Side-chain swaps in a minibinder against a DUF2796 protein

The target is a DUF2796 domain-containing protein from Betaproteobacteria, and the sequence used here may be just one domain of it. All structures and binding outcomes below are computed, not measured.

Target sequence: MRPRASFFLAHLASLVLGLGLAHAKPHEHGVAQLEVSLSGRELSIRFASPLDVFLGWERAPRHEQEVNLYRQLRKDLVQHGFLLSLPAQAACSQRTAQVSDPHQLDGEKSKVPAKPAAEHQDLVVEWSISCDQPSQLKRLGFQGFDRYKRLRRVDVIFNMPAGVGKARLTSRQADLQLP

Starting binder, 77 residues: SLEAHLANLQGHLANNQQQYQENLEEEARAARTESPTRDGRRRKRRRASRGRELEAEIGFLQRQVKKSEAEIAAAAQ

Backbone model:
Amino acid sequence: MRPRASFFLAHLASLVLGLGLAHAKPHEHGVAQLEVSLSGRELSIRFASPLDVFLGWERAPRHEQEVNLYRQLRKDLVQHGFLLSLPAQAACSQRTAQVSDPHQLDGEKSKVPAKPAAEHQDLVVEWSISCDQPSQLKRLGFQGFDRYKRLRRVDVIFNMPAGVGKARLTSRQADLQLP
Amino acid sequence: SLEAHLANLQGHLANNQQQYQENLEEEARAARTESPTRDGRRRKRRRASRGRELEAEIGFLQRQVKKSEAEIAAAAQ
Repeated sequence: MRPRASFFLAHLASLVLGLGLAHAKPHEHGVAQLEVSLSGRELSIRFASPLDVFLGWERAPRHEQEVNLYRQLRKDLVQHGFLLSLPAQAACSQRTAQVSDPHQLDGEKSKVPAKPAAEHQDLVVEWSISCDQPSQLKRLGFQGFDRYKRLRRVDVIFNMPAGVGKARLTSRQADLQLP
Repeated sequence: SLEAHLANLQGHLANNQQQYQENLEEEARAARTESPTRDGRRRKRRRASRGRELEAEIGFLQRQVKKSEAEIAAAAQ
């Protein structure tokens, strides 16, 4: 307990500090992530996907048609209903959305050069949703597989009042059951 | 209670951190002993995928712990 616990804890503390400095993690081909958290009446959802899942490319847009596709995608993602279906019984309404702008075409600009465009570019969306009947949030439907054939899997992590868990969604199993 | 919720999150976080450390130790041991066969490469890929999954789960749980701690601090005022 004494020496081994101290050695083990010191090793873990060093590793935890390293994780706290980590930037965007490597993504798997065709895999997006969905994080779901419910606290009181606030449903918080974060969705992260390689940009090529939606556009077929991750680089910066090269011409006006590609800029329009990129901007339309970001506009569509403002509403959680573009990708998600919530039970009507939960009586949810969206309060806010934050859609990343990895190519900096519509938002605040970074003056610091980013890594080369050939590196992975994730689209990240965060929705804040107020639900009047949060106990009715027993499931969540994901609606992106039919429209986006490059999307093969969504890895889910959730923190609900009843417990923490994970799941994997596919085109054959697109409904998330929540505890 | 808010405190019970935080304790639950902290328990999940600690468990995932332990699994992450164990996976790192297994990677290190395998690098010293495992031959580069088809099966060896498959096991290496599996350990790497597990490591990425655990990193994602730890990051999520750390954010949830911070939110829960803030809720407790606000309730104490």

The site lies mostly on β-strands. The target's I157, F158 and V164 offer nonpolar surface, with polar S37 and N159 nearby, along with acidic E28, E35 and D155 and basic R46, K166 and R168. The binder addresses it with helices 1 and 2. Each round makes one or more swaps in the parent, the best design so far, and is judged against it.

Round 1. The binder's Q21->L and R52->E variant is predicted to bind far worse and is dropped. Q21, on helix 1, has no lasting contact in the parent, while R52, on helix 2, forms a salt bridge with the target's E28. The variant cannot be placed reliably on the target. Setting an acid opposite E28 is the likelier cause, though the swaps are not tested separately.

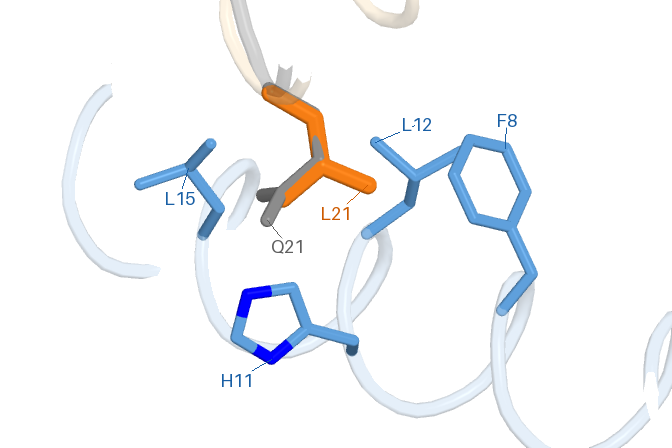
Q21->L with the variant laid onto the parent's pose, near target F8, H11, L12 and L15; in the close-ups, old side chains are gray, new ones orange and target residues blue. Each close-up shows one of several predicted models, with close polar atoms joined by dashes; the description keeps to bonds found in a majority of the models.

Round 2. Under E53->L, E57->D and E71->R, all on helix 2, predicted affinity goes down sharply. In the parent, E53 pairs with the target's K166 and R168, E57 lies against I157 and pairs with K166, and E71 hydrogen-bonds to S39. No dependable pose emerges for the variant. Leucine cannot form a salt bridge, aspartate has less reach than glutamate, and arginine reverses the charge, so any of them could be responsible.

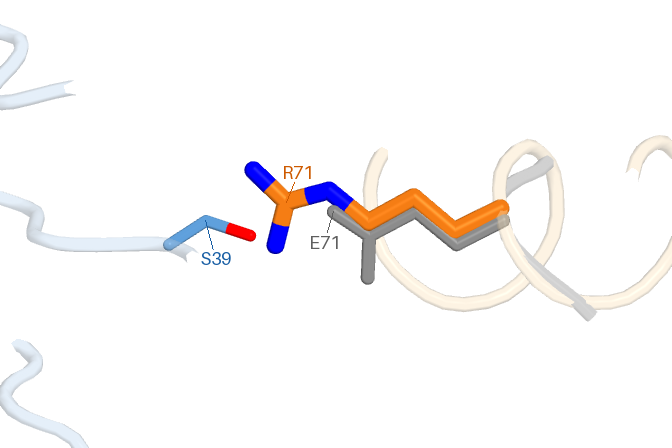
E71->R beside target S39, with the variant laid onto the parent's pose.

Round 3. The N16->D variant of the binder gains a great deal of predicted affinity and becomes the parent. Neither side chain at this helix 1 position holds a contact with the target, so local contacts don't explain it. The pose does move. The binder's H5 now hydrogen-bonds to the target's N159 and S49 to E28, and L61 reaches I157, while Q64 lets go of S37.

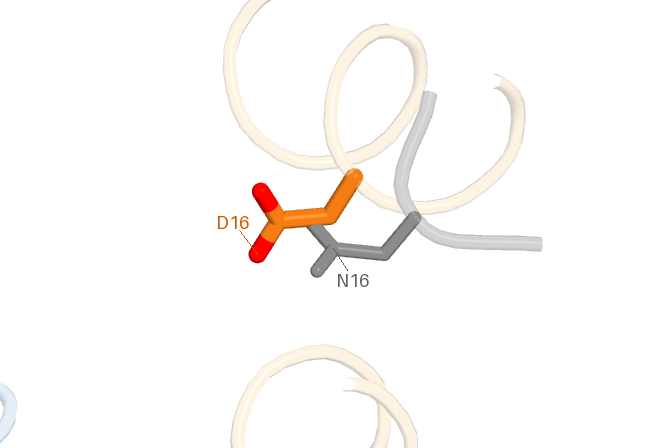
N16->D, with no target residue close enough to draw.

Round 4. Given G59->R, modelled binding drops steeply. G59, on helix 2, makes no persistent target contact, and the arginine variant has no trustworthy pose. With no contact to lose, the cause remains unclear.

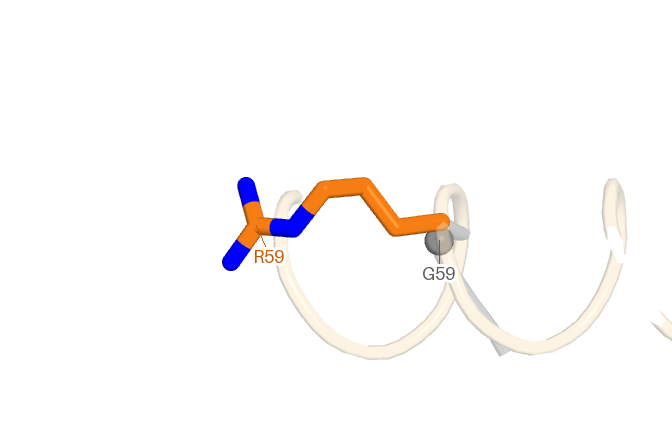
G59->R with the variant laid onto the parent's pose and no target residue near enough to show.

Round 5. The A56->R, F60->W and K67->D mutant should bind far less avidly than the parent. Along helix 2, A56 only grazes the target's E35 and K67 grazes S37 and S44, but F60 sits against E35, I157, F158 and N159. The mutant's placement is uncertain. Tryptophan may be too large for that seat, though the new charges could also be at fault.

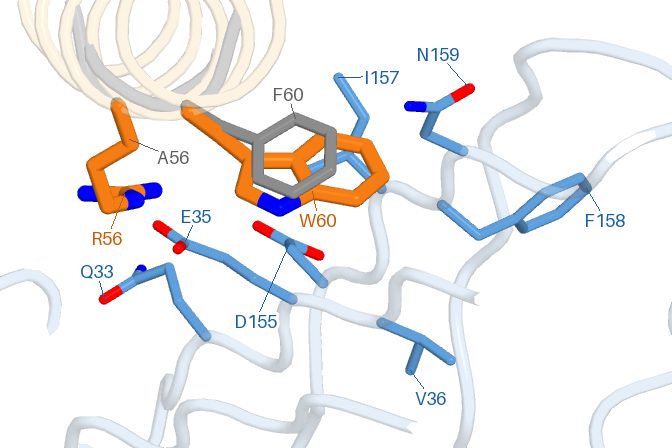
F60->W and A56->R with the variant laid onto the parent's pose, among target Q33, E35, V36, D155, I157, F158 and N159.

Round 6. The H5->F and A56->Y variant is expected to bind much worse and is set aside. H5, on helix 1, hydrogen-bonds to the target's N159, which a phenylalanine ring cannot do. Tyrosine puts a bulky, polar-tipped ring where alanine just brushed E35. Without a reliable pose, the blame cannot be divided.

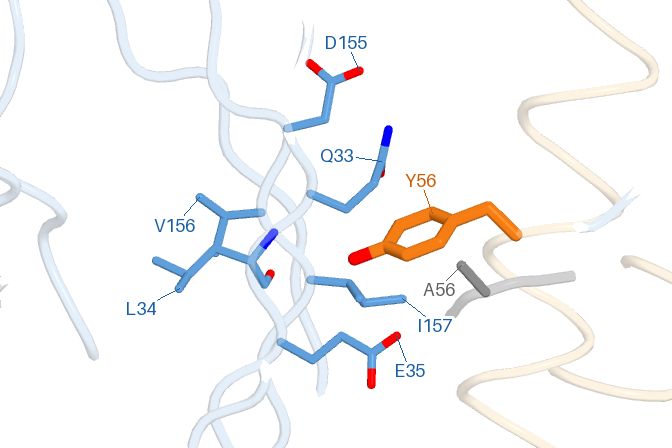
A56->Y near target Q33, L34, E35, D155, V156 and I157.

Round 7. Under L9->I and H12->L, both on helix 1, computed affinity goes down. L12 rests on the target's V164 as H12 did, but I9 keeps only a light touch on N159, where L9 also brushed V164. The binder shifts, gaining a hydrogen bond from K67 to the target's S44 but losing S49's bond to E28 and L61's contact with I157. Those losses may outweigh the gain.

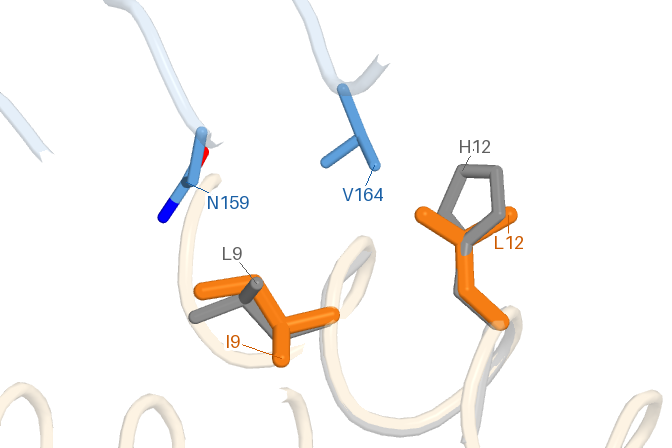
H12->L and L9->I beside target N159 and V164, with the old binder laid onto the new pose.

Round 8. The A56->F, L61->F and K67->M variant gains predicted affinity and is the new parent. Where alanine hardly reached the target's E35, F56 spreads across Q33, E35, D155, V156 and I157. F61 covers I157 and V164 just as leucine did, and M67 is as peripheral as lysine was. In the adjusted pose, the binder's Q64 regains target S37 and R63 leans on R46, while S49 loses E28. The extra surface covered by F56 looks the best explanation, but the swaps arrive together.

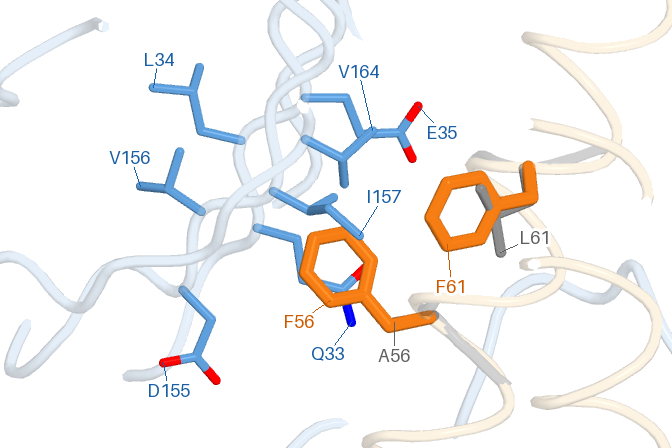
A56->F and L61->F against target Q33, L34, E35, D155, V156, I157 and V164, with the old binder laid onto the new pose.

Round 9. Given F56->A alone, predicted binding falls a long way. The ring's broad contact shrinks to a glancing one with the target's Q33 and E35, and the pose changes. This isolates position 56: in this parent the phenylalanine matters, probably because it lies flat across the strands.

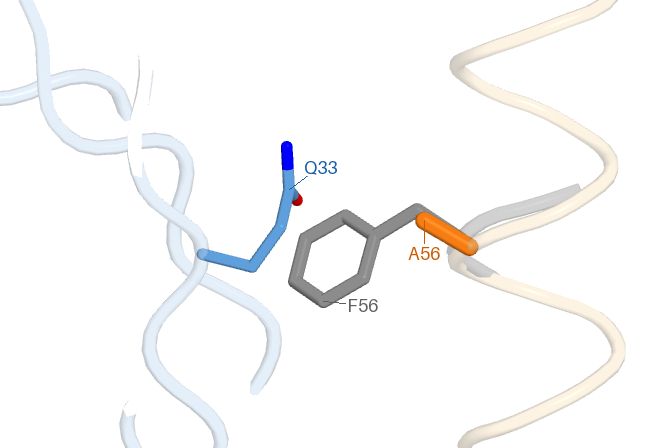
F56->A near target Q33, with the old binder laid onto the new pose.

Round 10. The F60->D mutant should bind much more weakly than the parent. It trades the ring seated on the target's E35, I157, F158 and N159 for a short acid, and no convincing pose remains. Losing nonpolar cover while bringing a negative charge toward E35 would account for that.

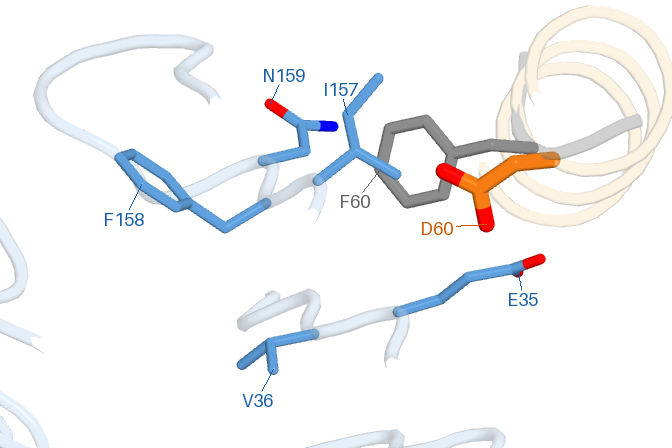
F60->D among target E35, V36, I157, F158 and N159, with the variant laid onto the parent's pose.

Round 11. The E53->K and F61->L variant is predicted to bind better and takes over as parent. By this stage E53 has no stable partner, whereas K53 lies against the target's acidic D155, albeit near the like charge of R168. L61 keeps the ring's contacts with I157 and V164. As the pose shifts, the binder's D16 forms a salt bridge with target K166, L9 settles on V164 and S49 recovers E28, while R63 eases off R46 and Q64 loses S37. Better charge matching is a plausible reason, though neither swap is isolated.

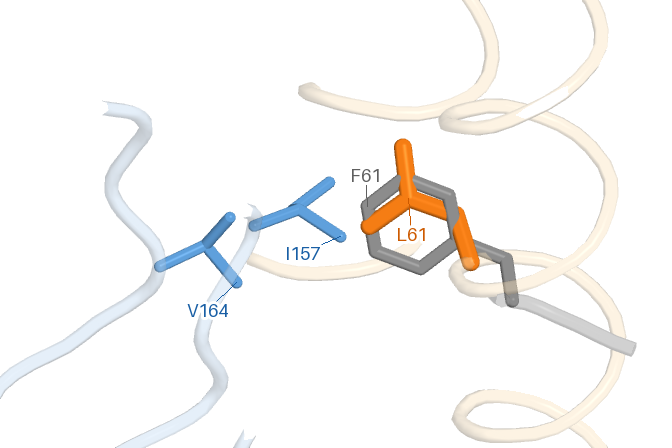
F61->L beside target I157 and V164.

Round 12. Under Q64->E, predicted affinity holds about steady, so the parent stays. Glutamate keeps glutamine's packing and hydrogen bond with the target's N159 and adds a bond to S37, which the binder's F60 now also touches. The cost of partly burying a charge may offset those additions.

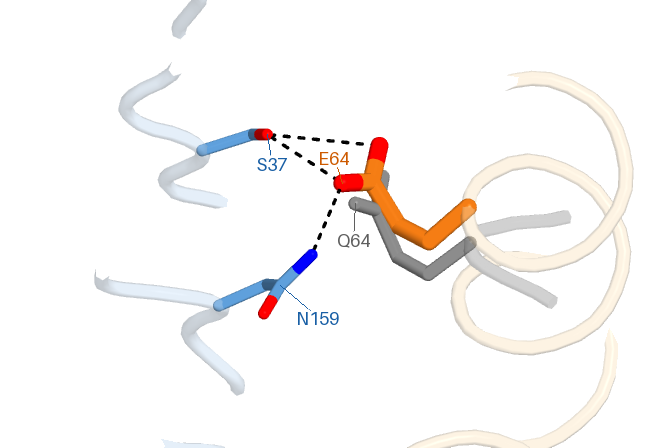
Q64->E with target S37 and N159.

Round 13. The N8->E and F56->G variant roughly keeps its modelled affinity and is not carried forward. Glycine gives up nearly all of the ring's contact with the target's Q33, E35, D155 and I157. On helix 1, E8 lies against target G163 and V164, which N8 only skimmed, and hydrogen-bonds to the V164 backbone. The binder's H5, L9 and S49 also add packing, while L61 leaves V164. These gains may compensate, or this parent may rely less on F56 than the one in round 9.

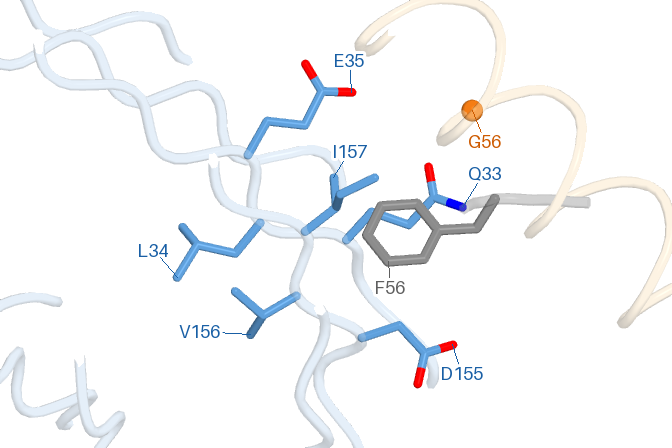
F56->G near target Q33, L34, E35, D155, V156 and I157.

Round 14. Given S49->E and L61->F, computed binding drops heavily. S49, on helix 2, hydrogen-bonds to the target's E28, and glutamate replaces that bond with an acid pressed against an acid. F61 still touches I157 and V164, but the pose moves, taking the binder's L9 off V164 and K53 off D155, although Q64 regains S37. Since F61 was part of a successful variant in round 8, repulsion at E28 is the stronger suspect.

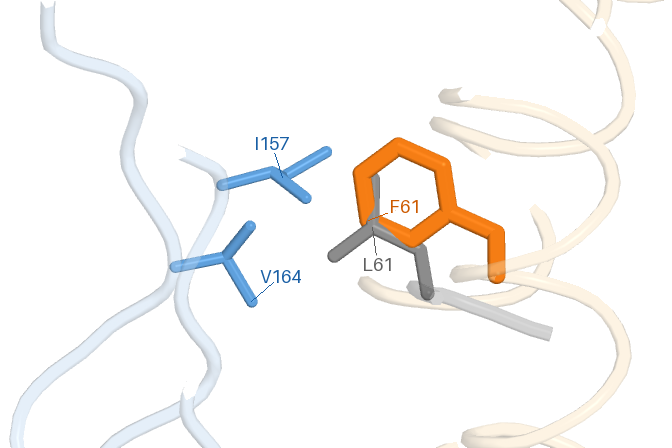
L61->F against target I157 and V164.

Round 15. The K53->R and E57->K mutant should bind far less tightly than the parent. R53 loses lysine's contact with the target's D155 and sits near the positive R153. K57 still lies on I157 and K166, but the salt bridge to K166 becomes a meeting of like charges, and the binder's L61 slips off V164. Both swaps plausibly add repulsion along this basic side of the site.

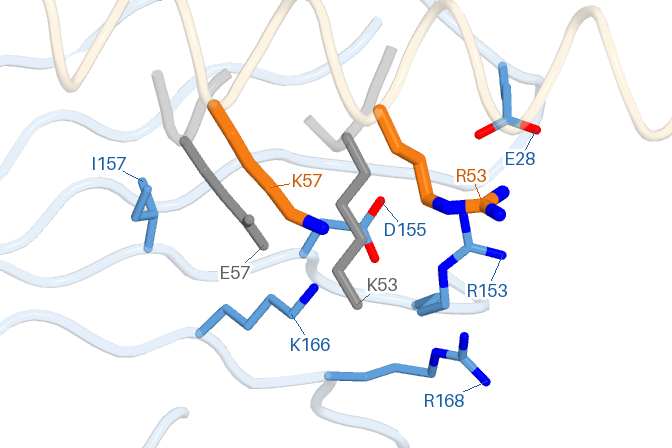
E57->K and K53->R among target E28, R153, D155, I157, K166 and R168.

Round 16. The F56->Y, E57->H and F60->Y variant is predicted to bind far worse and is dropped. Y56 retains only the target's Q33, and H57 stays on I157 and K166 without the salt bridge. Y60 keeps phenylalanine's packing and adds hydrogen bonds to S37 and the backbone of V36 and N159. In the shifted pose, the binder's R52 meets target H27 and Q64 bonds to S37, while L61 loses V164. The new bonds evidently do not rescue the variant, but tyrosine at 60 cannot be judged on its own.

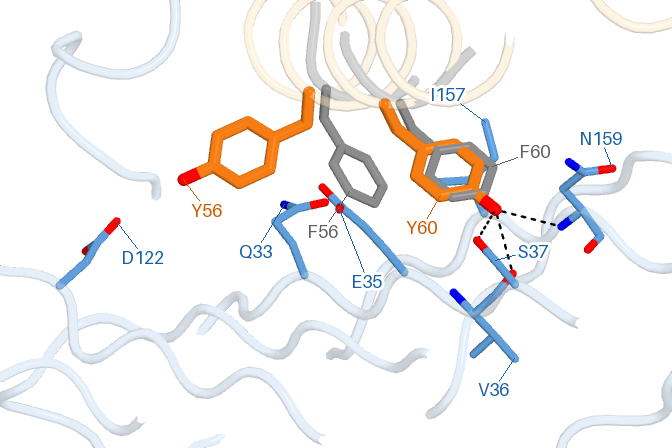
F60->Y and F56->Y near target Q33, E35, V36, S37, D122, I157 and N159.

Round 17. Under N8->Q, expected affinity is essentially unchanged and the parent stands. The longer amide rests on the target's V164 and hydrogen-bonds to its backbone, where asparagine made only slight contact, but the binder's L61 loses V164. As in round 13, reaching this backbone comes with no net gain.

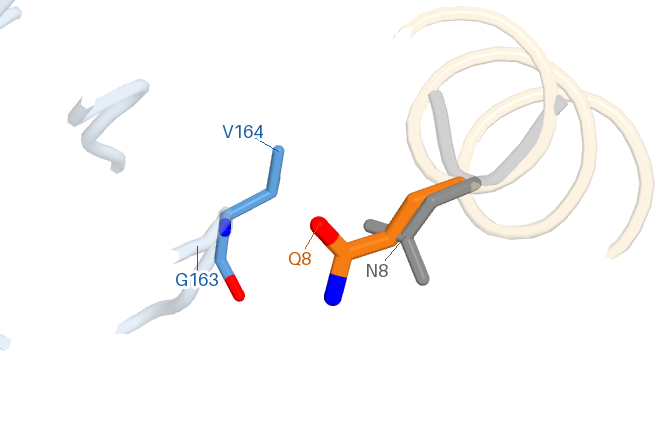
N8->Q beside target G163 and V164, with the old binder laid onto the new pose.

The best design overall is the one from round 11, carrying N16->D, E53->K, A56->F and K67->M, with leucine back at 61. It is predicted to bind far better than the start, and its interface is modelled with confidence.

Final binder: SLEAHLANLQGHLANDQQQYQENLEEEARAARTESPTRDGRRRKRRRASRGRKLEFEIGFLQRQVKMSEAEIAAAAQ

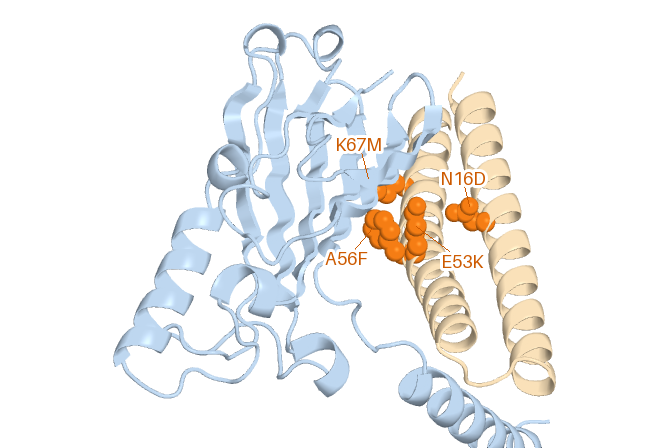
The whole final complex, with the target pale blue, the binder pale orange and side chains that differ from the start as orange spheres.

The predictions favor a nonpolar center on the binder's helix 2, with F56 and F60 lying across the target's E35 and I157, and leucine at 61 on I157 and V164, where phenylalanine can also fit. Aspartate at 60 costs a great deal. So does alanine at 56, although one glycine variant with a second swap holds level. On helix 1, the favored design has H5 bonding to the target's N159, L9 and H12 on V164, and aspartate at 16, which ends up paired with K166.

Around that center, the predictions favor matched polar partners: binder S49 and R52 for target E28, K53 for D155, E57 for K166, R63 for E35, and glutamine or glutamate at 64 for N159. They argue against acids facing E28, a positive charge at 57 and arginine at 59, and no variant with tyrosine or tryptophan at 56 or 60 fares well. Apart from position 59, those warnings rest on combined swaps. Extra hydrogen bonds from binder positions 8 or 64 bring no predicted advantage.